# Nanobody mutations against TnpV

The target is the TnpV protein from Micromonosporaceae.

Target sequence: MNQYGSQAKRYWQKNLPRQYGQIEDPVAFFGEMGEAMAEQIDELSRQIAGPDQPGEGYLGKLGRLQMARVEAETEVMRELLPQPEDAQQVEGDPAA

Starting nanobody, numbered sequentially along the chain: EVQLVESGGGLVQAGGSLRLSCVASGIISSSHVTAWYRQPPGNERDWVATIIRSNTAYADSVKGRFTVSRDNAKNTLYLQMNSLEPEDTATYYCWDLKNRIWGQGTLVTVSS

Modelled complex:
Amino acid sequence: MNQYGSQAKRYWQKNLPRQYGQIEDPVAFFGEMGEAMAEQIDELSRQIAGPDQPGEGYLGKLGRLQMARVEAETEVMRELLPQPEDAQQVEGDPAA
Amino acid sequence: EVQLVESGGGLVQAGGSLRLSCVASGIISSSHVTAWYRQPPGNERDWVATIIRSNTAYADSVKGRFTVSRDNAKNTLYLQMNSLEPEDTATYYCWDLKNRIWGQGTLVTVSS
């Protein structure tokens, strides 16, 4: 399981525990999710980075590619991770 | 260009059933992450279900009543909705990670 699958699994365990418990094969579910995320992040980061730029040095290119990867990771995570149905009840029960 | 088109929405009485379809112009493989979401009137979009290969997960509010499935030969994602309640009234959207696109939605109205 790659880092994205592990991150998604931890998110579900924390925020969607009942739904996590439904999953018959969590290793396969989050493993497949993680592989799909990695593929899409790689694809999107290439689109964001664009073609090589004239006069760009080695460190300039590395910086552009890393920023593109961070942006791609943020976008894919935002689109993929479901919100809990009771998000308003994270802390501070009304009885407090 | 890939597009997702939802269909099958309509007006139905409480306790009834509907089957929603989501047809993609490209190939949907069983390894893709696909999902159903819904947006009740005046509210934010809520997650309904996810399917990855043969593995599924459902929101608590629909578990046991809704079933997601995929027919790769028809390039179609389905949502079978049984025992519908007025609270299920929403515009239903399908979503696909590979193409990172949403459909235009199909309206489901459940009357008492």
């Amino acid at each position: 399981m790659n880092q994205y699958g592990s991150q998604a699994k931890r998110y579900w365990q924390k925020n969607l525990p009942r739904q996590y418990g439904q999953i018959e094969d969590p290793v396969a579910f989050f493993g497949e999710m993680g592989e799909a995320m990695a593929e899409q992040i790689d694809e999107l980061s290439r689109q964001i980075a664009g073609p090589d730029q004239p006069g760009e040095g080695y460190l300039g290119k590395l910086g552009r590619l890393q920023m593109a990867r961070v942006e791609a990771e943020t976008e894919v995570m935002r689109e993929l991770l479901p919100q809990p149905e009771d998000a308003q009840q994270v802390e501070g029960d009304p009885a407090a | 260009e890939v597009q997702l088109v939802e269909s099958g929405g309509g007006l139905v009485q409480a306790g009834g059933s509907l089957r929603l379809s989501c047809v993609a112009s490209g190939i949907i493989s069983s390894s893709h992450v696909t999902a159903w979401y819904r947006q009740p009137p005046g509210n934010e979009r809520d997650w309904v279900a996810t399917i990855i290969r043969s593995n599924t997960a459902y929101a608590d509010s629909v578990k046991g009543r809704f079933t997601v499935s995929r027919d790769n030969a028809k390039n179609t994602l389905y949502l079978q909705m049984n025992s519908l309640e007025p609270e299920d009234t929403a515009t239903y959207y399908c979503w696909d990670l590979k193409n990172r696109i949403w459909g235009q939605g199909t309206l489901v109205t459940v009357s008492s």

Nothing here is measured; the structures and outcomes are all computed predictions.

## S31Y/Y58F/A59F

Does S31Y/Y58F/A59F make the nanobody a weaker binder?

Prediction: Yes, weaker, so the starting design remains the running best. Binder Phe59 rests against target Glu85, and binder Asn55 gains hydrogen bonds to the target backbone. However, binder Ser61 loses a hydrogen bond to Glu85, and binder Leu97 leaves target Gln40. Contacts at positions 31 and 58 are unchanged, and no single mutation can be blamed.

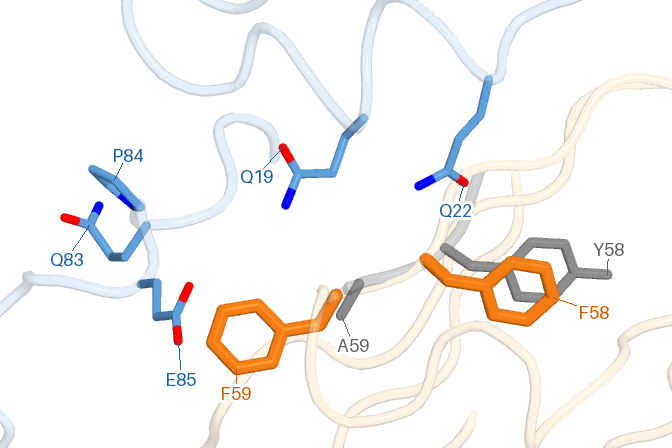
Y58F/A59F near target Gln19, Gln22 and Glu85, with old side chains gray, new ones orange and target residues blue. Throughout, dashed lines are the polar contacts of just the one model drawn; the discussion ignores those that don't recur across predictions.

## N55F

Would the nanobody bind better or worse after N55F?

Prediction: Far worse. Asn55, in the binder's CDR2 loop, lies against target Phe29. With phenylalanine there, the nanobody cannot be placed reliably. The site may lack room for a ring, or need the polar amide.

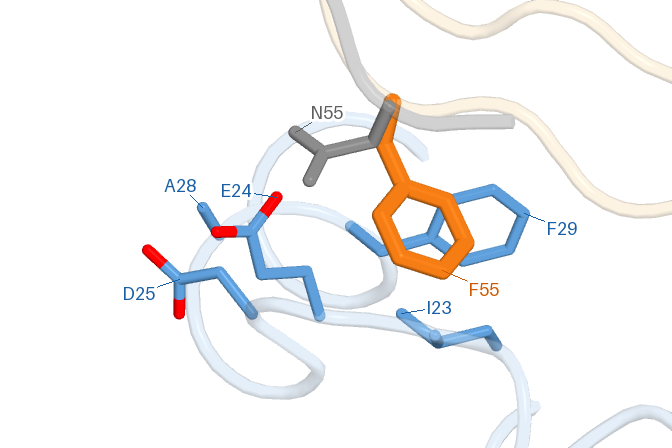
N55F overlaid on the earlier pose, near target Ile23, Asp25 and Phe29.

## I52E/R53N/L97N

Which way does affinity move with I52E/R53N/L97N?

Prediction: Sharply downward. Beforehand, binder Ile52 touches target Phe29, Glu32 and Met33, binder Arg53 forms a salt bridge with Glu32, and binder Leu97 meets target Ala36, Met37 and Gln40. Afterward, no dependable complex emerges. Making two hydrophobic contacts polar, with one acid near Glu32, is a plausible cause.

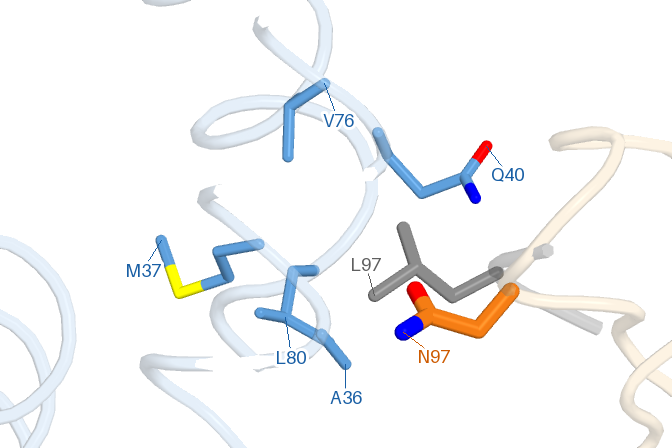
L97N overlaid on the earlier pose, near target Ala36, Met37 and Gln40.

## Y58Q/L97V/K98V

Does Y58Q/L97V/K98V weaken binding?

Prediction: Yes, greatly. In the running best, the backbone of Tyr58 hydrogen-bonds to target Gln22, and Lys98 pairs with target Glu39. The mutant's placement is uncertain. Shortening binder Leu97 and removing the neighboring charge could both matter, but their effects are not separated.

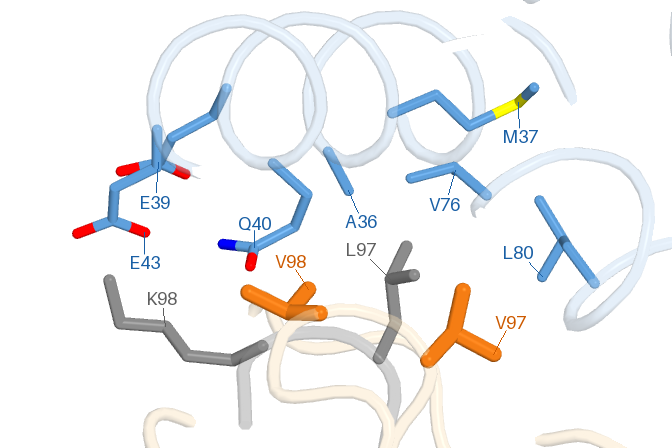
L97V/K98V superimposed on the earlier pose, beside target Ala36, Glu39 and Gln40.

## R100H

Is binding better or worse after R100H?

Prediction: Worse. Arg100, in the binder's CDR3, leans on target Leu44 and forms salt bridges with target Glu75 and Glu79. Histidine only grazes them, probably because it is shorter and mostly uncharged.

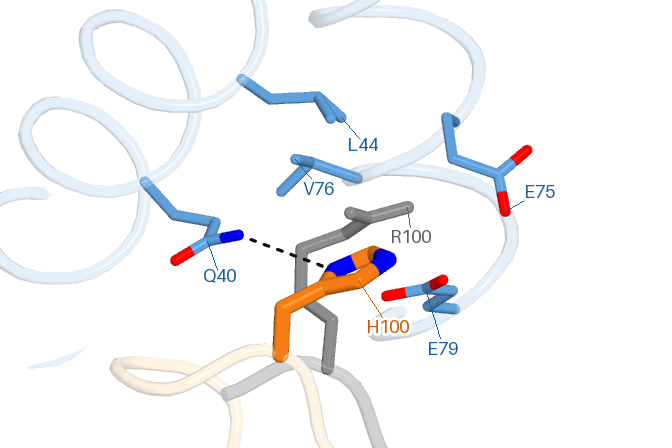
R100H beside target Leu44, Glu75 and Glu79.

## N55S

Where does N55S take the affinity?

Prediction: Far downward. Binder Asn55 contacts target Phe29, whereas the serine design has no trustworthy binding position. Since a smaller and a larger replacement both fare badly, asparagine's particular shape and hydrogen bonding seem to matter.

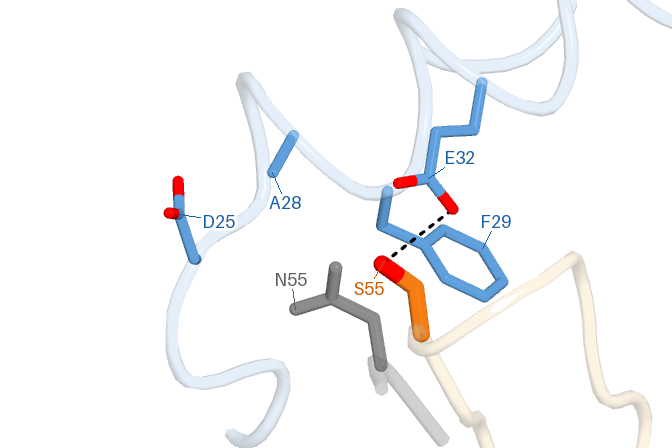
N55S near target Asp25, Ala28 and Phe29.

## A59Y

Does A59Y make this a weaker binder?

Prediction: No, binding is about the same, and the mutation is not kept. Binder Ala59 only brushes target Gln19 and Glu85. Tyrosine lies against Glu85 and hydrogen-bonds to target Gln88 and the Gln83 backbone, while binder Leu97 loses its packing with target Gln40. The added contacts bring no evident benefit.

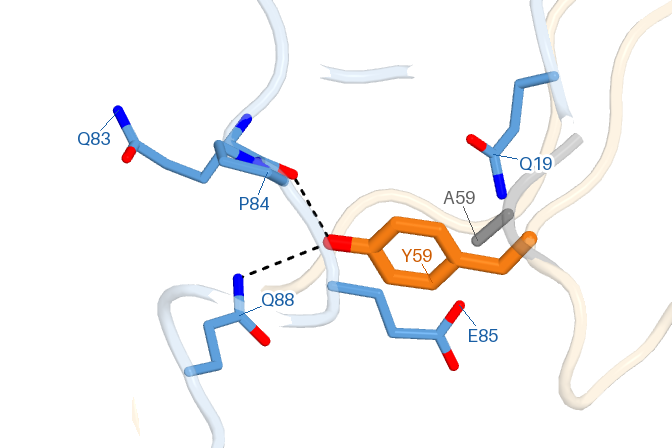
A59Y beside target Gln83, Glu85 and Gln88.

## Y58S/L97H/R100N

Would Y58S/L97H/R100N help or hurt binding?

Prediction: It would hurt badly. The design gives up the hydrophobic side chain of binder Leu97 and the charge that ties binder Arg100 to target Glu75 and Glu79. Those losses are likely contributors, though the complex is too uncertain to show new contacts or exclude a role for Y58S.

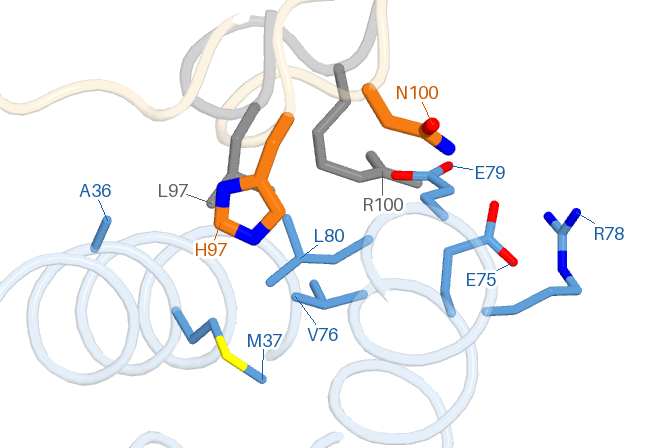
L97H/R100N overlaid on the earlier pose, near target Ala36, Glu75 and Glu79.

## S29A/S31G/W95R

In which direction does S29A/S31G/W95R move the affinity?

Prediction: Upward, and this design becomes the running best. In CDR3, binder Trp95 lies against target Glu79 and Leu80; arginine instead forms a salt bridge with Glu79, plausibly suiting this acidic patch better. Binder Asn55 gains a hydrogen bond to the backbone of target Asp25, and binder Leu97 trades packing against target Gln40 for a backbone hydrogen bond. The two CDR1 positions make no lasting target contact, but could contribute indirectly.

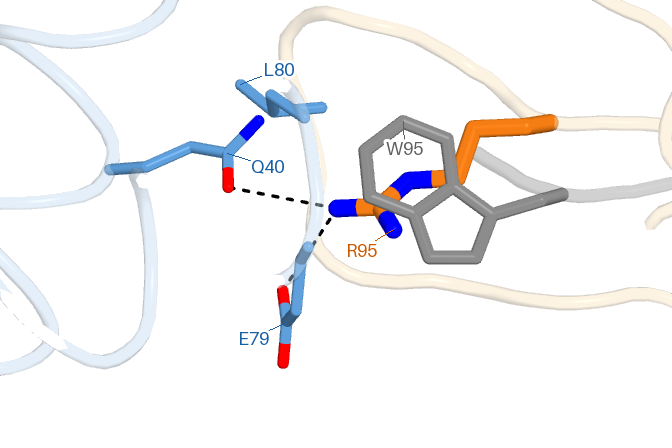
W95R beside target Gln40, Glu79 and Leu80.

## R53G

Would the running best bind better or worse after R53G?

Prediction: Better, so the mutation is carried forward. Binder Arg53 forms a salt bridge with target Glu32, while glycine has no stable contact. Nearby, binder Asn55 adds a hydrogen bond to the backbone of target Glu24. Glycine's flexibility may let CDR2 settle more favorably, outweighing the lost charge pair.

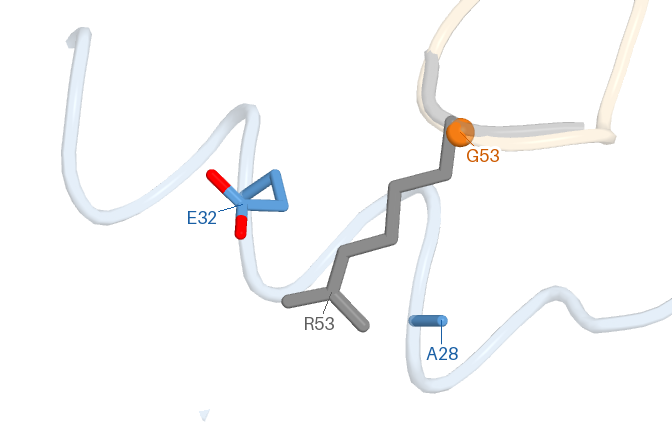
R53G near target Ala28 and Glu32.

## N55S/L97M/R100F

How does affinity respond to N55S/L97M/R100F?

Prediction: It falls steeply. Binder Ser55 keeps the hydrogen bond to target Asp25, but loses the one to Glu24 and the packing against Ile23 and Asp25. Binder Met97 reaches target Leu80 but drops the bond to Gln40. Binder Phe100 still touches target Glu79, yet cannot form arginine's salt bridges. New packing apparently fails to replace these interactions.

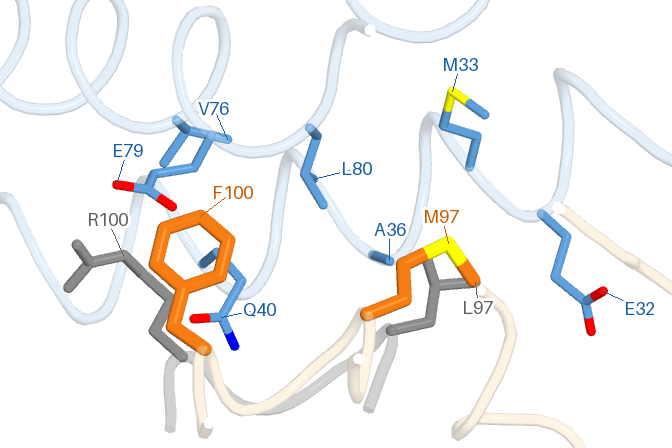
L97M/R100F among target Met33, Gln40, Glu79 and Leu80.

## I28L/I52V/R95W

Does I28L/I52V/R95W weaken binding?

Prediction: Yes. Binder position 28 stays out of steady contact, and Val52 retains isoleucine's partners, target Phe29 and Glu32. Restoring binder Trp95 swaps the salt bridge with target Glu79 for packing, and hydrogen bonds to target Glu24 and Gln40 disappear. This fits a preference for arginine at 95 without isolating it.

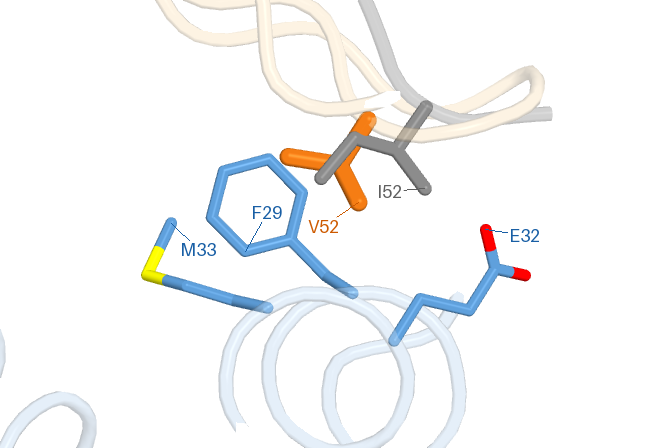
I52V beside target Phe29, Glu32 and Met33.

## Y58N

Would binding be better or worse with Y58N?

Prediction: Neither; it should be similar, and the running best stands. Binder Asn58 keeps the backbone hydrogen bond to target Gln22 and adds one through its side chain, while binder Lys63 loses contact with Gln22. The tyrosine ring seems dispensable.

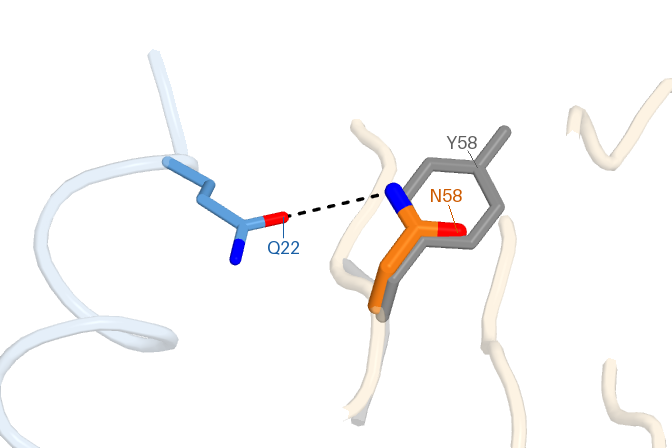
Y58N next to target Gln22.

## Y58L/D96Y/K98T

Which way does Y58L/D96Y/K98T push the affinity?

Prediction: Strongly downward. The nanobody shifts on the target. Its residue 58 loses the bond to target Gln22, and its Leu97 lets go of target Ala36 and Gln40. Binder positions 96 and 98 make at most faint contact before or after, so the damage may come indirectly, through altered loop shape.

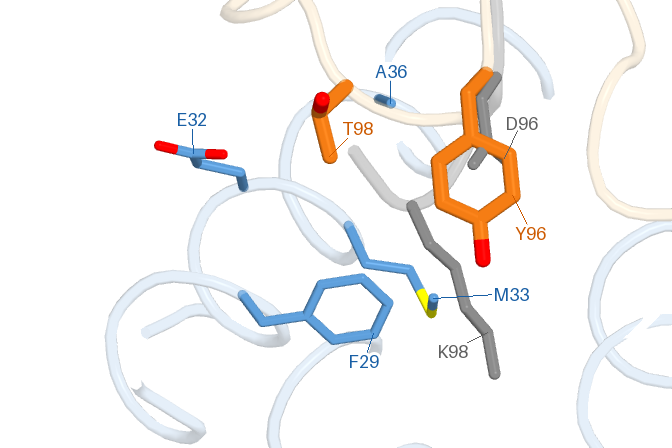
D96Y/K98T near target Phe29, Met33 and Ala36, with the old binder overlaid on the new pose.

## A29F

Is the nanobody a weaker binder with A29F?

Prediction: No, binding is essentially unchanged, and alanine stays. Neither side chain at this CDR1 position engages the target steadily. Small changes elsewhere may cancel out, as when binder Lys98 gains contact with target Ala36 and binder Leu97 loses it.

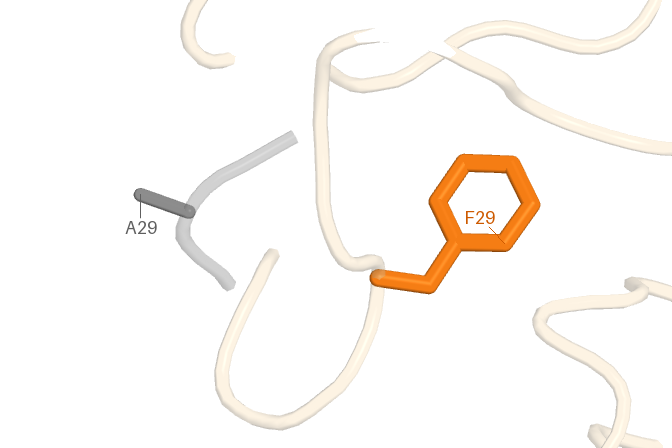
A29F, with the old binder overlaid on the new pose and no target residue close enough to draw.

## R100G

Would the nanobody bind better or worse after R100G?

Prediction: Worse, so arginine stays. Binder Arg100 lies against target Gln40 and Leu44 and pairs with target Glu75 and Glu79, whereas glycine merely skims Gln40. As with histidine, lost reach and charge are the likely explanation.

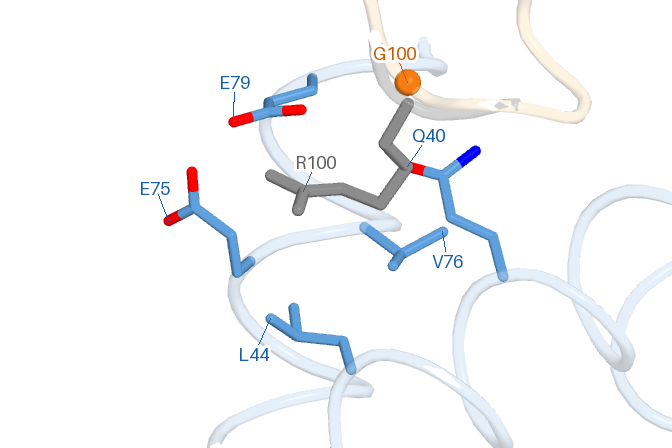
R100G near target Gln40, Leu44, Glu75 and Glu79.

## S29A/S31G/R53G/W95R

The best design overall carries S29A/S31G/R53G/W95R. It is predicted to bind far better than the starting nanobody, with a confidently modelled interface.

Final sequence: EVQLVESGGGLVQAGGSLRLSCVASGIIASGHVTAWYRQPPGNERDWVATIIGSNTAYADSVKGRFTVSRDNAKNTLYLQMNSLEPEDTATYYCRDLKNRIWGQGTLVTVSS

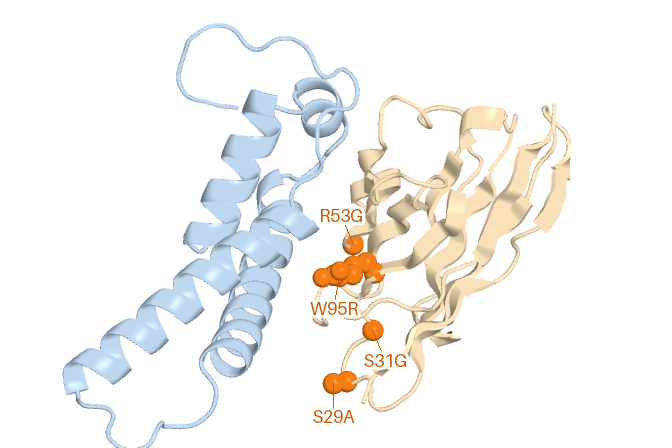
The final complex, with the target pale blue, the binder pale orange and side chains that differ from the start as orange spheres.

## What does this target want from a binder?

The predictions favor long, positive side chains facing target Glu75 and Glu79. Single mutations support binder Arg100, while the case for Arg95 rests on combined ones. They also favor binder Asn55, which hydrogen-bonds to the backbone of target Glu24 and Asp25, with glycine nearby at 53.

Hydrophobic contacts complete the modelled interface: binder Ile52 meets target Phe29, binder Leu97 meets target Met33 and Ala36, and binder Trp47, never varied, meets target Trp12 and Pro82.

The predictions argue against replacing binder Asn55 or Arg100. Every design that changes Leu97 also fares much worse, though always alongside other mutations. Larger side chains at binder positions 29 and 59 offer no predicted gain, so adding bulk or contacts is not enough in itself.